# A helical minibinder against the flagellar assembly factor FliW

A lone tryptophan, the only one in the target sequence, sits on a strand of the flagellar assembly factor FliW from Thermotogae. The surface considered here extends from that strand across proline-containing loops to helices that mix aliphatic and charged side chains.

The target sequence is: MVYKTKLGEIEISDESIFTFEKGIPGFEHLRKFALVFPQETFPIGWLLSLEDSEVGLPVVDPKLVRADYDPAVPSEDLEEIEAENQEALLFFCVLTIPPGKPEKTTINLRAPIILNQKKKKGIQTILENEDYQLRHLLSEEIERSKTVV

The starting design, a 90-residue minibinder, is: MKYQEKLMEKLPEPARKRLEELMVKTGLGPNIVKELAFLIGFGVEELSRLIIKKYLPDITDKELDDIIDMLKKLAKHALKMIEKEANGNQ

Computed backbone of the complex, before any changes:
């Protein structure tokens, strides 16, 4: 089905659509999001609101940036998305990309988006590990992790 | 897919062959090109150079510079698409 999104009018399959029952912090009223991976911005994905075409978040698999990323999801958030455990969950972290200064991009390792593929539910959680912050310089995390191919 | 292929066609043959060799040696196919461009676009060009030299230790400076120039164009293209989100849809 074709949807009007922040990336334009895009054909999105039902398999890519997730329900955020409480929305996302700052967008608590938006509940339907799609996760897409355009080839033009790979490896960056996009969590796109299907209810407000002005809302879309660039995201990345945090293990591409921090190879030892080991989130411990609070049980309350697992219950919210009907997950028995976190083994089958997908994790994505939001990027903040300053216009004209992409080298100053930061990644939010403290509040990942977690997706239950089976139940088609998502939530943005908040981790308790102090090593994970809201803004890590992306280039520094990549260099520190030495996640070279 | 279209833009990366166009850039590859314009790449001097020696450099293109080295990039194709890289795709095979890393096992990542065309995705390695996008990952290297991602590093350049977000300020980690030297890591892209190190990765290329790791898999192609005999690469010439000319071949490497040609590949890096192509990757810069690919990165700029991707960043333009990311920044268009702030100005609406076309």
């Amino acid at each position: 089905m074709v949807y009007k999104t922040k990336l334009g009018e895009i054909e999105i399959s039902d398999e890519s659509i997730f329900t955020f029952e409480k929305g996302i912090p700052g967008f608590e009223h938006l509940r339907k999001f799609a996760l897409v991976f355009p080839q033009e911005t790979f490896p960056i994905g996009w969590l796109l609101s299907l209810e407000d075409s002005e809302v879309g978040l660039p995201v990345v698999d945090p293990k591409l940036v921090r190879a030892d990323y080991d989130p411990a999801v609070p049980s309350e958030d697992l219950e919210e998305i009907e997950a028995e455990n976190q083994e089958a969950l997908l994790f994505f972290c939001v990027l903040t990309i300053p216009p004209g200064k992409p080298e100053k991009t930061t990644i939010n390792l403290r509040a990942p988006i977690i997706l239950n593929q089976k139940k088609k539910k998502g939530i943005q959680t908040i981790l308790e590990n102090e090593d994970y912050q809201l803004r890590h310089l992306l280039s520094e995390e990549i260099e520190r992790s030495k996640t070279v191919v | 897919m279209k833009y990366q292929e166009k850039l590859m066609e314009k790449l001097p043959e020696p450099a293109r062959k080295r990039l194709e060799e890289l795709m095979v040696k890393t096992g990542l196919g065309p995705n390695i090109v996008k990952e290297l461009a991602f590093l350049i676009g977000f300020g980690v060009e030297e890591l892209s150079r190190l990765i290329i030299k790791k898999y192609l230790p005999d690469i010439t400076d000319k071949e490497l510079d040609d590949i890096i120039d192509m990757l810069k164009k690919l990165a700029k293209h991707a960043l333009k698409m990311i920044e268009k989100e702030a100005n609406g849809n076309q």

Each round makes one mutation in the running best and is judged against it. All structures and binding effects described here are computed predictions, and none is measured in a laboratory.

## Binder helices 4 and 5

Round 1 makes K54I in helix 4, and the variant is predicted to bind worse. A flexible, positively charged side chain gives way to a branched hydrocarbon. Neither version can be placed reliably on FliW, so no contact explains the difference. The starting design remains the running best.

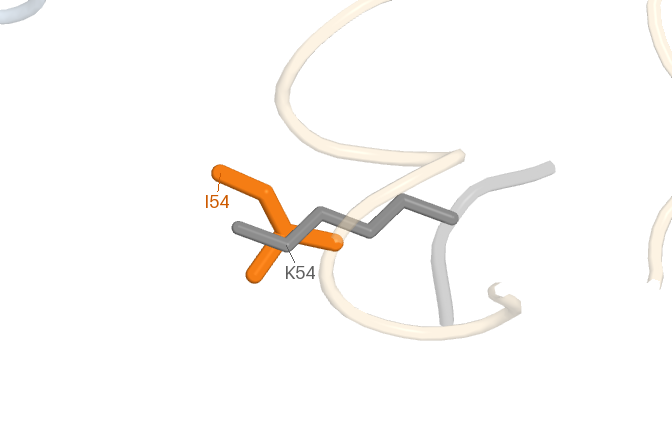
K54I, with the old binder laid onto the new pose, the old side chain gray and the new one orange; target residues, blue in close-ups, are too distant to appear here. Each close-up shows one of several predicted models, with close polar atoms joined by dashes; some don't hold up in repeat predictions, and the text doesn't count them.

In round 2, E83D in helix 5 is predicted to strengthen binding. With glutamate the binder has no dependable pose, whereas Asp83 hydrogen bonds to the backbone of target Gly100 and rests against target Pro102. The charge is unchanged, which suggests that a side chain shorter by one methylene holds its carboxylate at a better distance from this loop. E83D is carried forward.

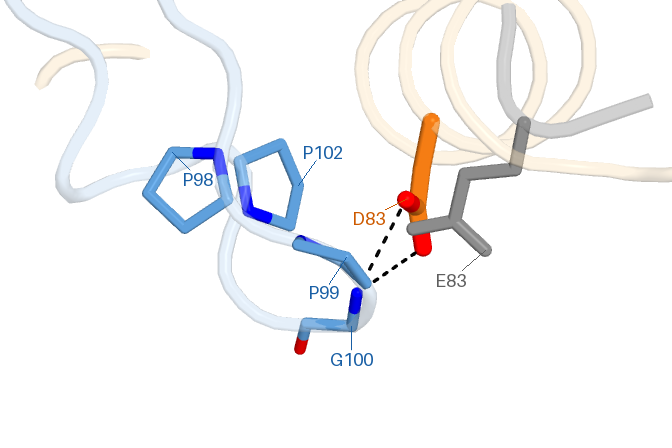
E83D beside target Pro98, Pro99, Gly100 and Pro102.

Round 3 tries A86E, about a turn further along helix 5, and gives a predicted loss. Binder Ala86 lies against target Trp46 and Ile97, and with glutamate there the binder's placement becomes uncertain. A long, charged side chain probably fits poorly where a methyl group meets these nonpolar residues. Alanine stays.

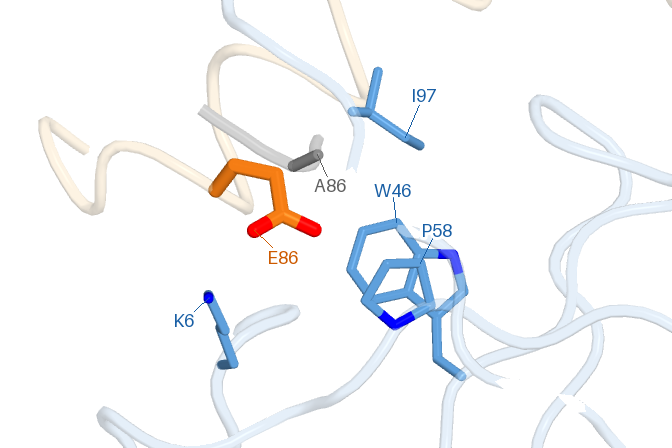
A86E with target Lys6, Trp46, Pro58 and Ile97.

With D83S in round 4, the design is less likely to bind, by the model. Aspartate's contacts with target Gly100 and Pro102 give way to a complex with no reliable pose. Serine can form hydrogen bonds, but its shorter, neutral side chain apparently cannot stand in for the carboxylate. Asp83 is retained.

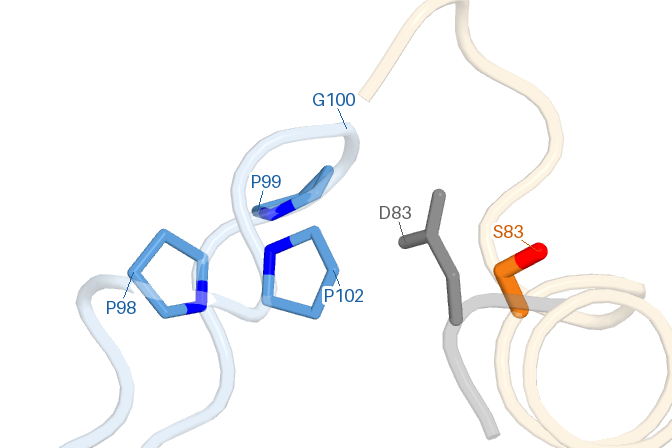
D83S next to target Pro98, Pro99, Gly100 and Pro102.

Round 5, M81D in helix 5, leaves predicted binding about the same. Both side chains lie against target Glu40. Elsewhere, binder Phe42 gains a backbone-to-backbone hydrogen bond with target Ser139 and binder Leu47 meets target Ile142, while binder Val44 leaves target Ile142 and Glu143. These shifts may offset one another, and the running best keeps Met81.

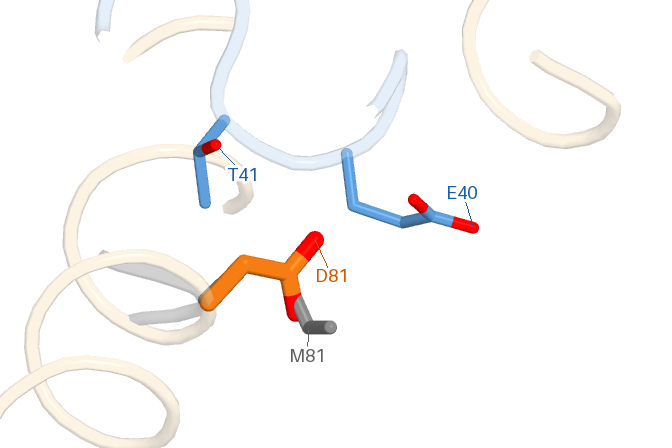
M81D alongside target Glu40 and Thr41.

## The target loop around Pro102

Round 6 places F42Q in binder helix 3, a large predicted loss. Binder Phe42 presses against target Glu103, Thr105 and Leu138, bridging the loop and a helix, while the glutamine variant cannot be positioned with confidence. The likely reason is that a flexible polar amide cannot replace the ring's broad nonpolar face. Phenylalanine stays.

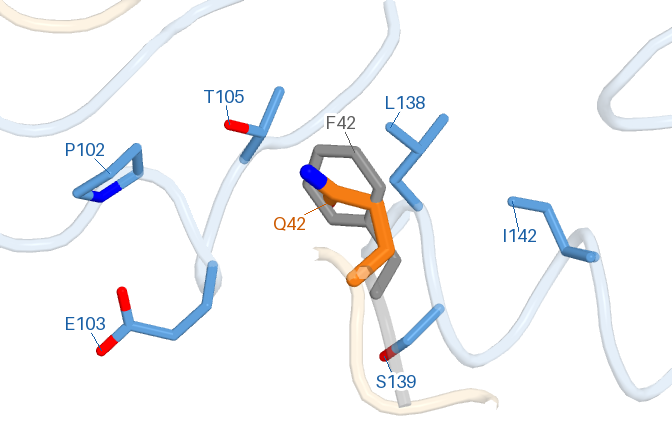
F42Q among target Pro102, Glu103, Thr105, Leu138, Ser139 and Ile142.

In round 7, the D83W variant is predicted to bind far worse. Where aspartate bonds to the backbone of target Gly100 and touches Pro102, tryptophan yields no trustworthy pose. Its bulky indole may crowd a loop stiffened by prolines. Taken with glutamate and serine, the result suggests that this position needs both the carboxylate and the short reach of Asp83, which is kept.

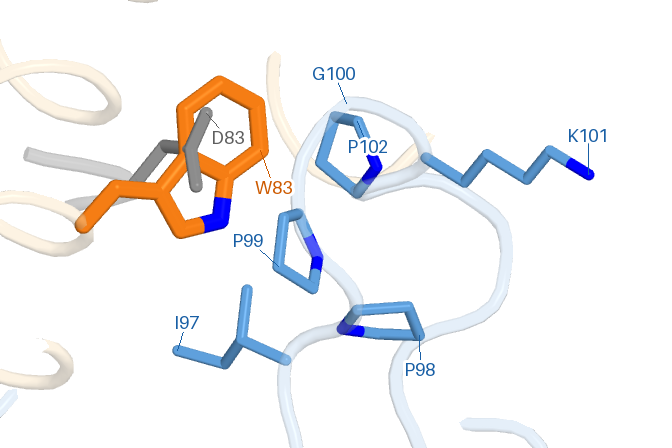
D83W at the target loop running from Ile97 to Pro102.

## The target surface around Pro43, Trp46 and Leu64

Round 8 introduces E35I in helix 3, a large predicted gain. Binder Glu35 touches target Leu64, whereas Ile35 settles against target Phe42 and Pro43. All of these neighbours are nonpolar, so a hydrocarbon plausibly covers them without the cost of drawing a charge out of water.

The interface also shifts elsewhere. Binder Glu85 now meets target Pro38 and hydrogen bonds to target Thr41 and Trp46, while binder Met1 leaves target Gln39 and binder Phe38 leaves target Leu64. E35I joins E83D in the running best.

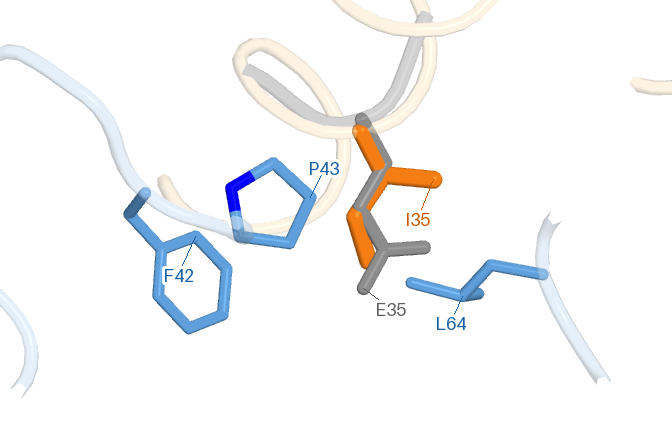
E35I with target Phe42, Pro43 and Leu64.

Round 9 makes E85F in helix 5, and the design is more likely to bind, by the model. Binder Glu85 touches target Pro38 and Thr41 and hydrogen bonds to Thr41 and Trp46. Phe85 gives up those bonds but spreads across target Leu7, Pro38, Glu40, Thr41 and Trp46.

Hydrogen bonds from binder Lys34 to the target Gln39 backbone and from binder His77 to target Glu40 also disappear. Burying an aromatic ring here seems to be worth more than the polar contacts, which must compete with water. E85F is carried forward.

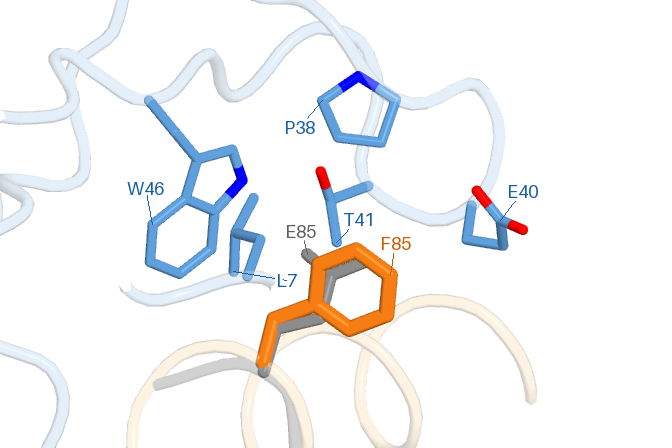
E85F among target Leu7, Pro38, Glu40, Thr41 and Trp46.

A86P, in round 10, is predicted to weaken binding greatly. Binder residue 86 moves from target Trp46 and Ile97 to target Lys6 and Leu7. Binder Phe42 loses target Glu103 and binder Phe85 loses target Glu40, although binder Ile35, Leu47 and Leu50 pick up target Leu64, Ser145 and Lys146, respectively. Proline lacks the backbone NH that a helix uses for hydrogen bonding, so it may distort the end of helix 5 and shift the binder. Ala86 is retained.

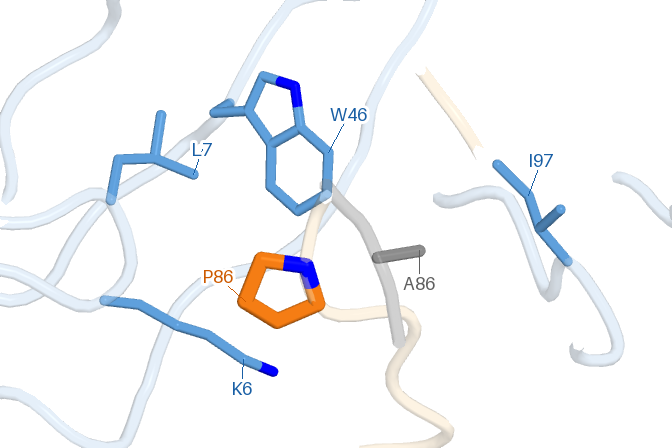
A86P with target Lys6, Leu7, Trp46 and Ile97.

Round 11 tests I35L, with essentially no predicted change. Leucine keeps isoleucine's contacts with target Phe42 and Pro43 and adds Leu64. Binder Phe38 reaches target Ile142, while binder Phe42 loses a backbone hydrogen bond with target Ser139. The patch appears to accept either aliphatic shape, and the running best keeps Ile35.

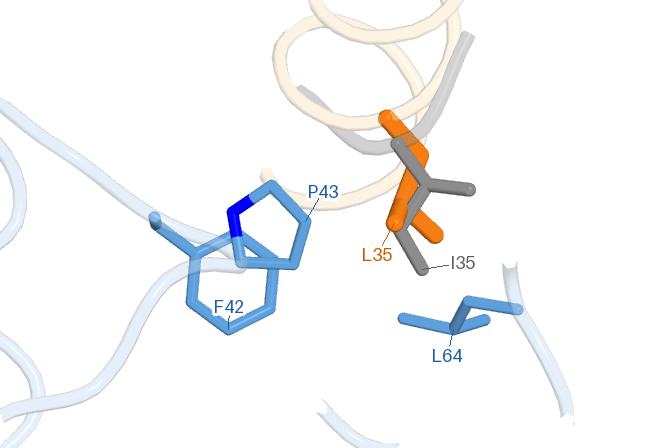
I35L beside target Phe42, Pro43 and Leu64.

In round 12, the variant with L39Y in helix 3 is predicted to bind better. Binder Leu39 rests on target Ile142. Tyr39 preserves that contact and adds a hydrogen bond to the backbone of target Leu64. Binder Phe38 and Val44 also close onto target Ile142, though the backbone bond between binder Phe42 and target Ser139 is lost. Tyrosine probably suits the spot because its ring covers nonpolar surface while its hydroxyl reaches a polar backbone group. L39Y is carried forward.

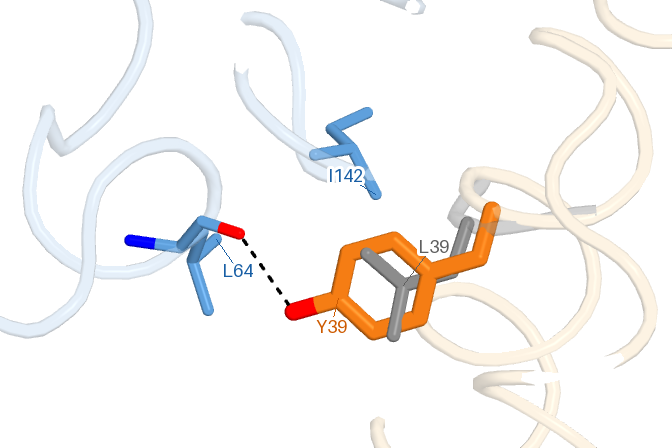
L39Y with target Leu64 and Ile142.

## Target Pro102 and the helix bearing Ile142

Round 13 puts L79K into helix 5 and gives a predicted loss. Leucine and lysine both touch target Pro102, so the contacts do not explain the result. Leucine may simply be the better nonpolar partner for a proline ring, and it stays in the running best.

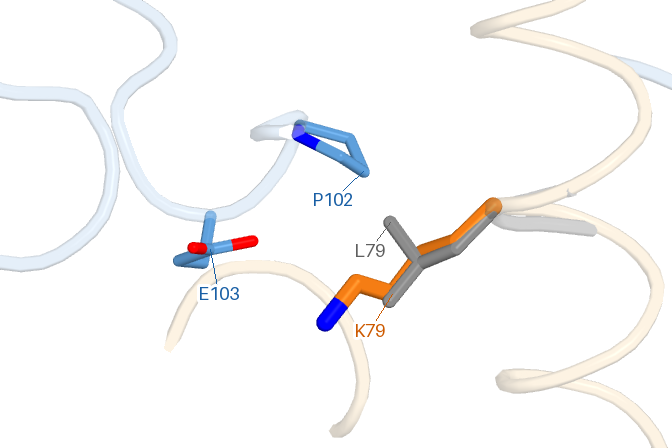
L79K near target Pro102 and Glu103.

After V44Q in round 14, the design is about as likely to bind as before, by the model. Binder Val44, in the loop between helices 3 and 4, touches target Ile142, Glu143 and Lys146. Glutamine trades the Lys146 contact for a hydrogen bond to the target Ser139 backbone. Binder Phe42 also meets Ser139, while binder Phe38 leaves target Val65. The exchange looks even, and valine is kept.

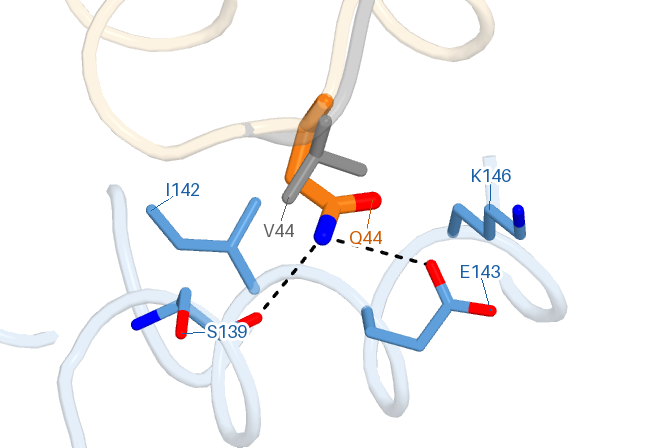
V44Q against target Ser139, Ile142, Glu143 and Lys146.

Round 15 tries V44I, which is predicted to weaken binding. Although it is larger than valine, the new side chain touches only target Glu143, losing Ile142 and Lys146. Since glutamine is tolerated, size alone is an unlikely cause. The stiffer, branched isoleucine may seat less well, and it offers no side-chain hydrogen bond in return. Binder Val44 remains.

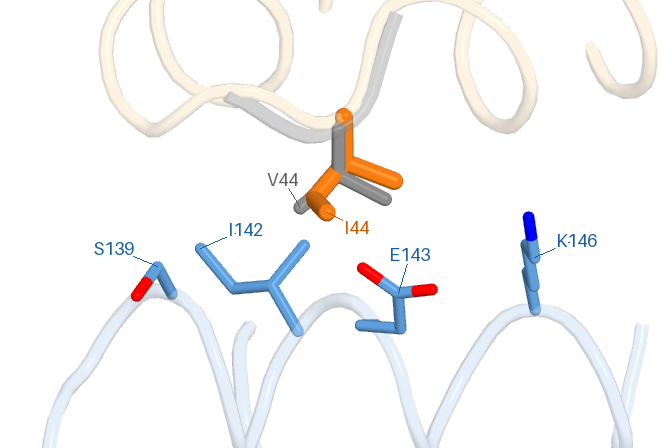
V44I with target Ser139, Ile142, Glu143 and Lys146.

## The target loop from Glu40 to Pro43

In round 16, the I35D variant is predicted to bind worse. In the current running best, binder Ile35 lies against target Phe42, Pro43 and Leu64, and aspartate only grazes them. Both acids tried at this position rank below isoleucine while leucine matches it, which points to a patch that prefers hydrocarbon. Ile35 stays.

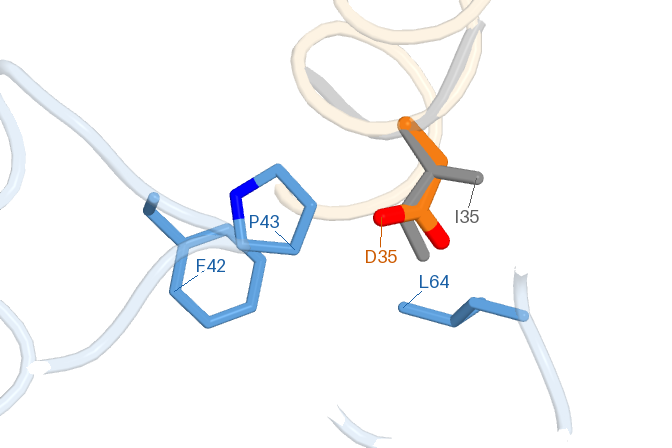
I35D near target Phe42, Pro43 and Leu64.

Round 17 makes M81N, and predicted binding holds about level. Like methionine, asparagine touches target Glu40, and it adds a hydrogen bond to that residue's backbone. Meanwhile, the backbone of binder Ala86 loses its hydrogen bond to target Lys6. As with aspartate earlier, the side chain at binder position 81 seems to matter little, and Met81 is retained.

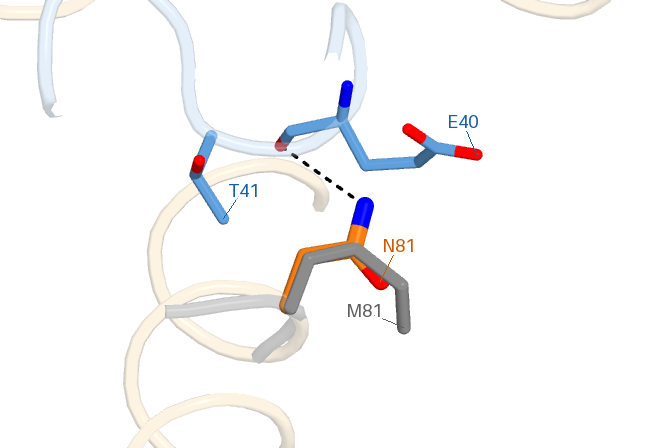
M81N beside target Glu40 and Thr41.

## The interface as a whole

The best design overall is the round 12 variant, E35I/L39Y/E83D/E85F. It is predicted to bind far better than the starting design, and its interface is modelled with confidence.

Its sequence is: MKYQEKLMEKLPEPARKRLEELMVKTGLGPNIVKILAFYIGFGVEELSRLIIKKYLPDITDKELDDIIDMLKKLAKHALKMIDKFANGNQ

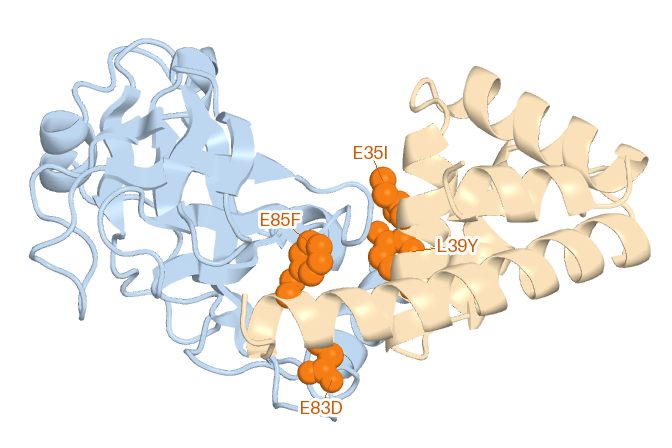
The whole final complex, with the target pale blue, the binder pale orange and the side chains of E35I/L39Y/E83D/E85F as orange spheres.

The predictions favor a binder that meets FliW with helices 3 and 5, using mostly nonpolar side chains and well-placed hydrogen bonds to the target backbone. On helix 3, they favor isoleucine or leucine at position 35 against target Phe42 and Pro43, tyrosine at 39 between target Leu64 and Ile142, and phenylalanine at 42 against target Thr105 and Leu138.

On helix 5, they favor leucine at 79 and aspartate at 83 for the target loop around Pro102, with phenylalanine at 85 and a small alanine at 86 beside target Trp46. Binder Phe38 and Ile82 also cover nonpolar target surface in the model, but no mutation tests them. There is room for variation at binder position 81, which accepts methionine, aspartate or asparagine, and at 44, which accepts valine or glutamine.

In the binder, the predictions argue against acids at 35, glutamate at 85 or 86, lysine at 79, isoleucine at 44, and serine or glutamate at 83. The changes most worth avoiding, given their large predicted losses, are glutamine in place of the ring at 42, a bulky tryptophan at 83 and a proline at 86.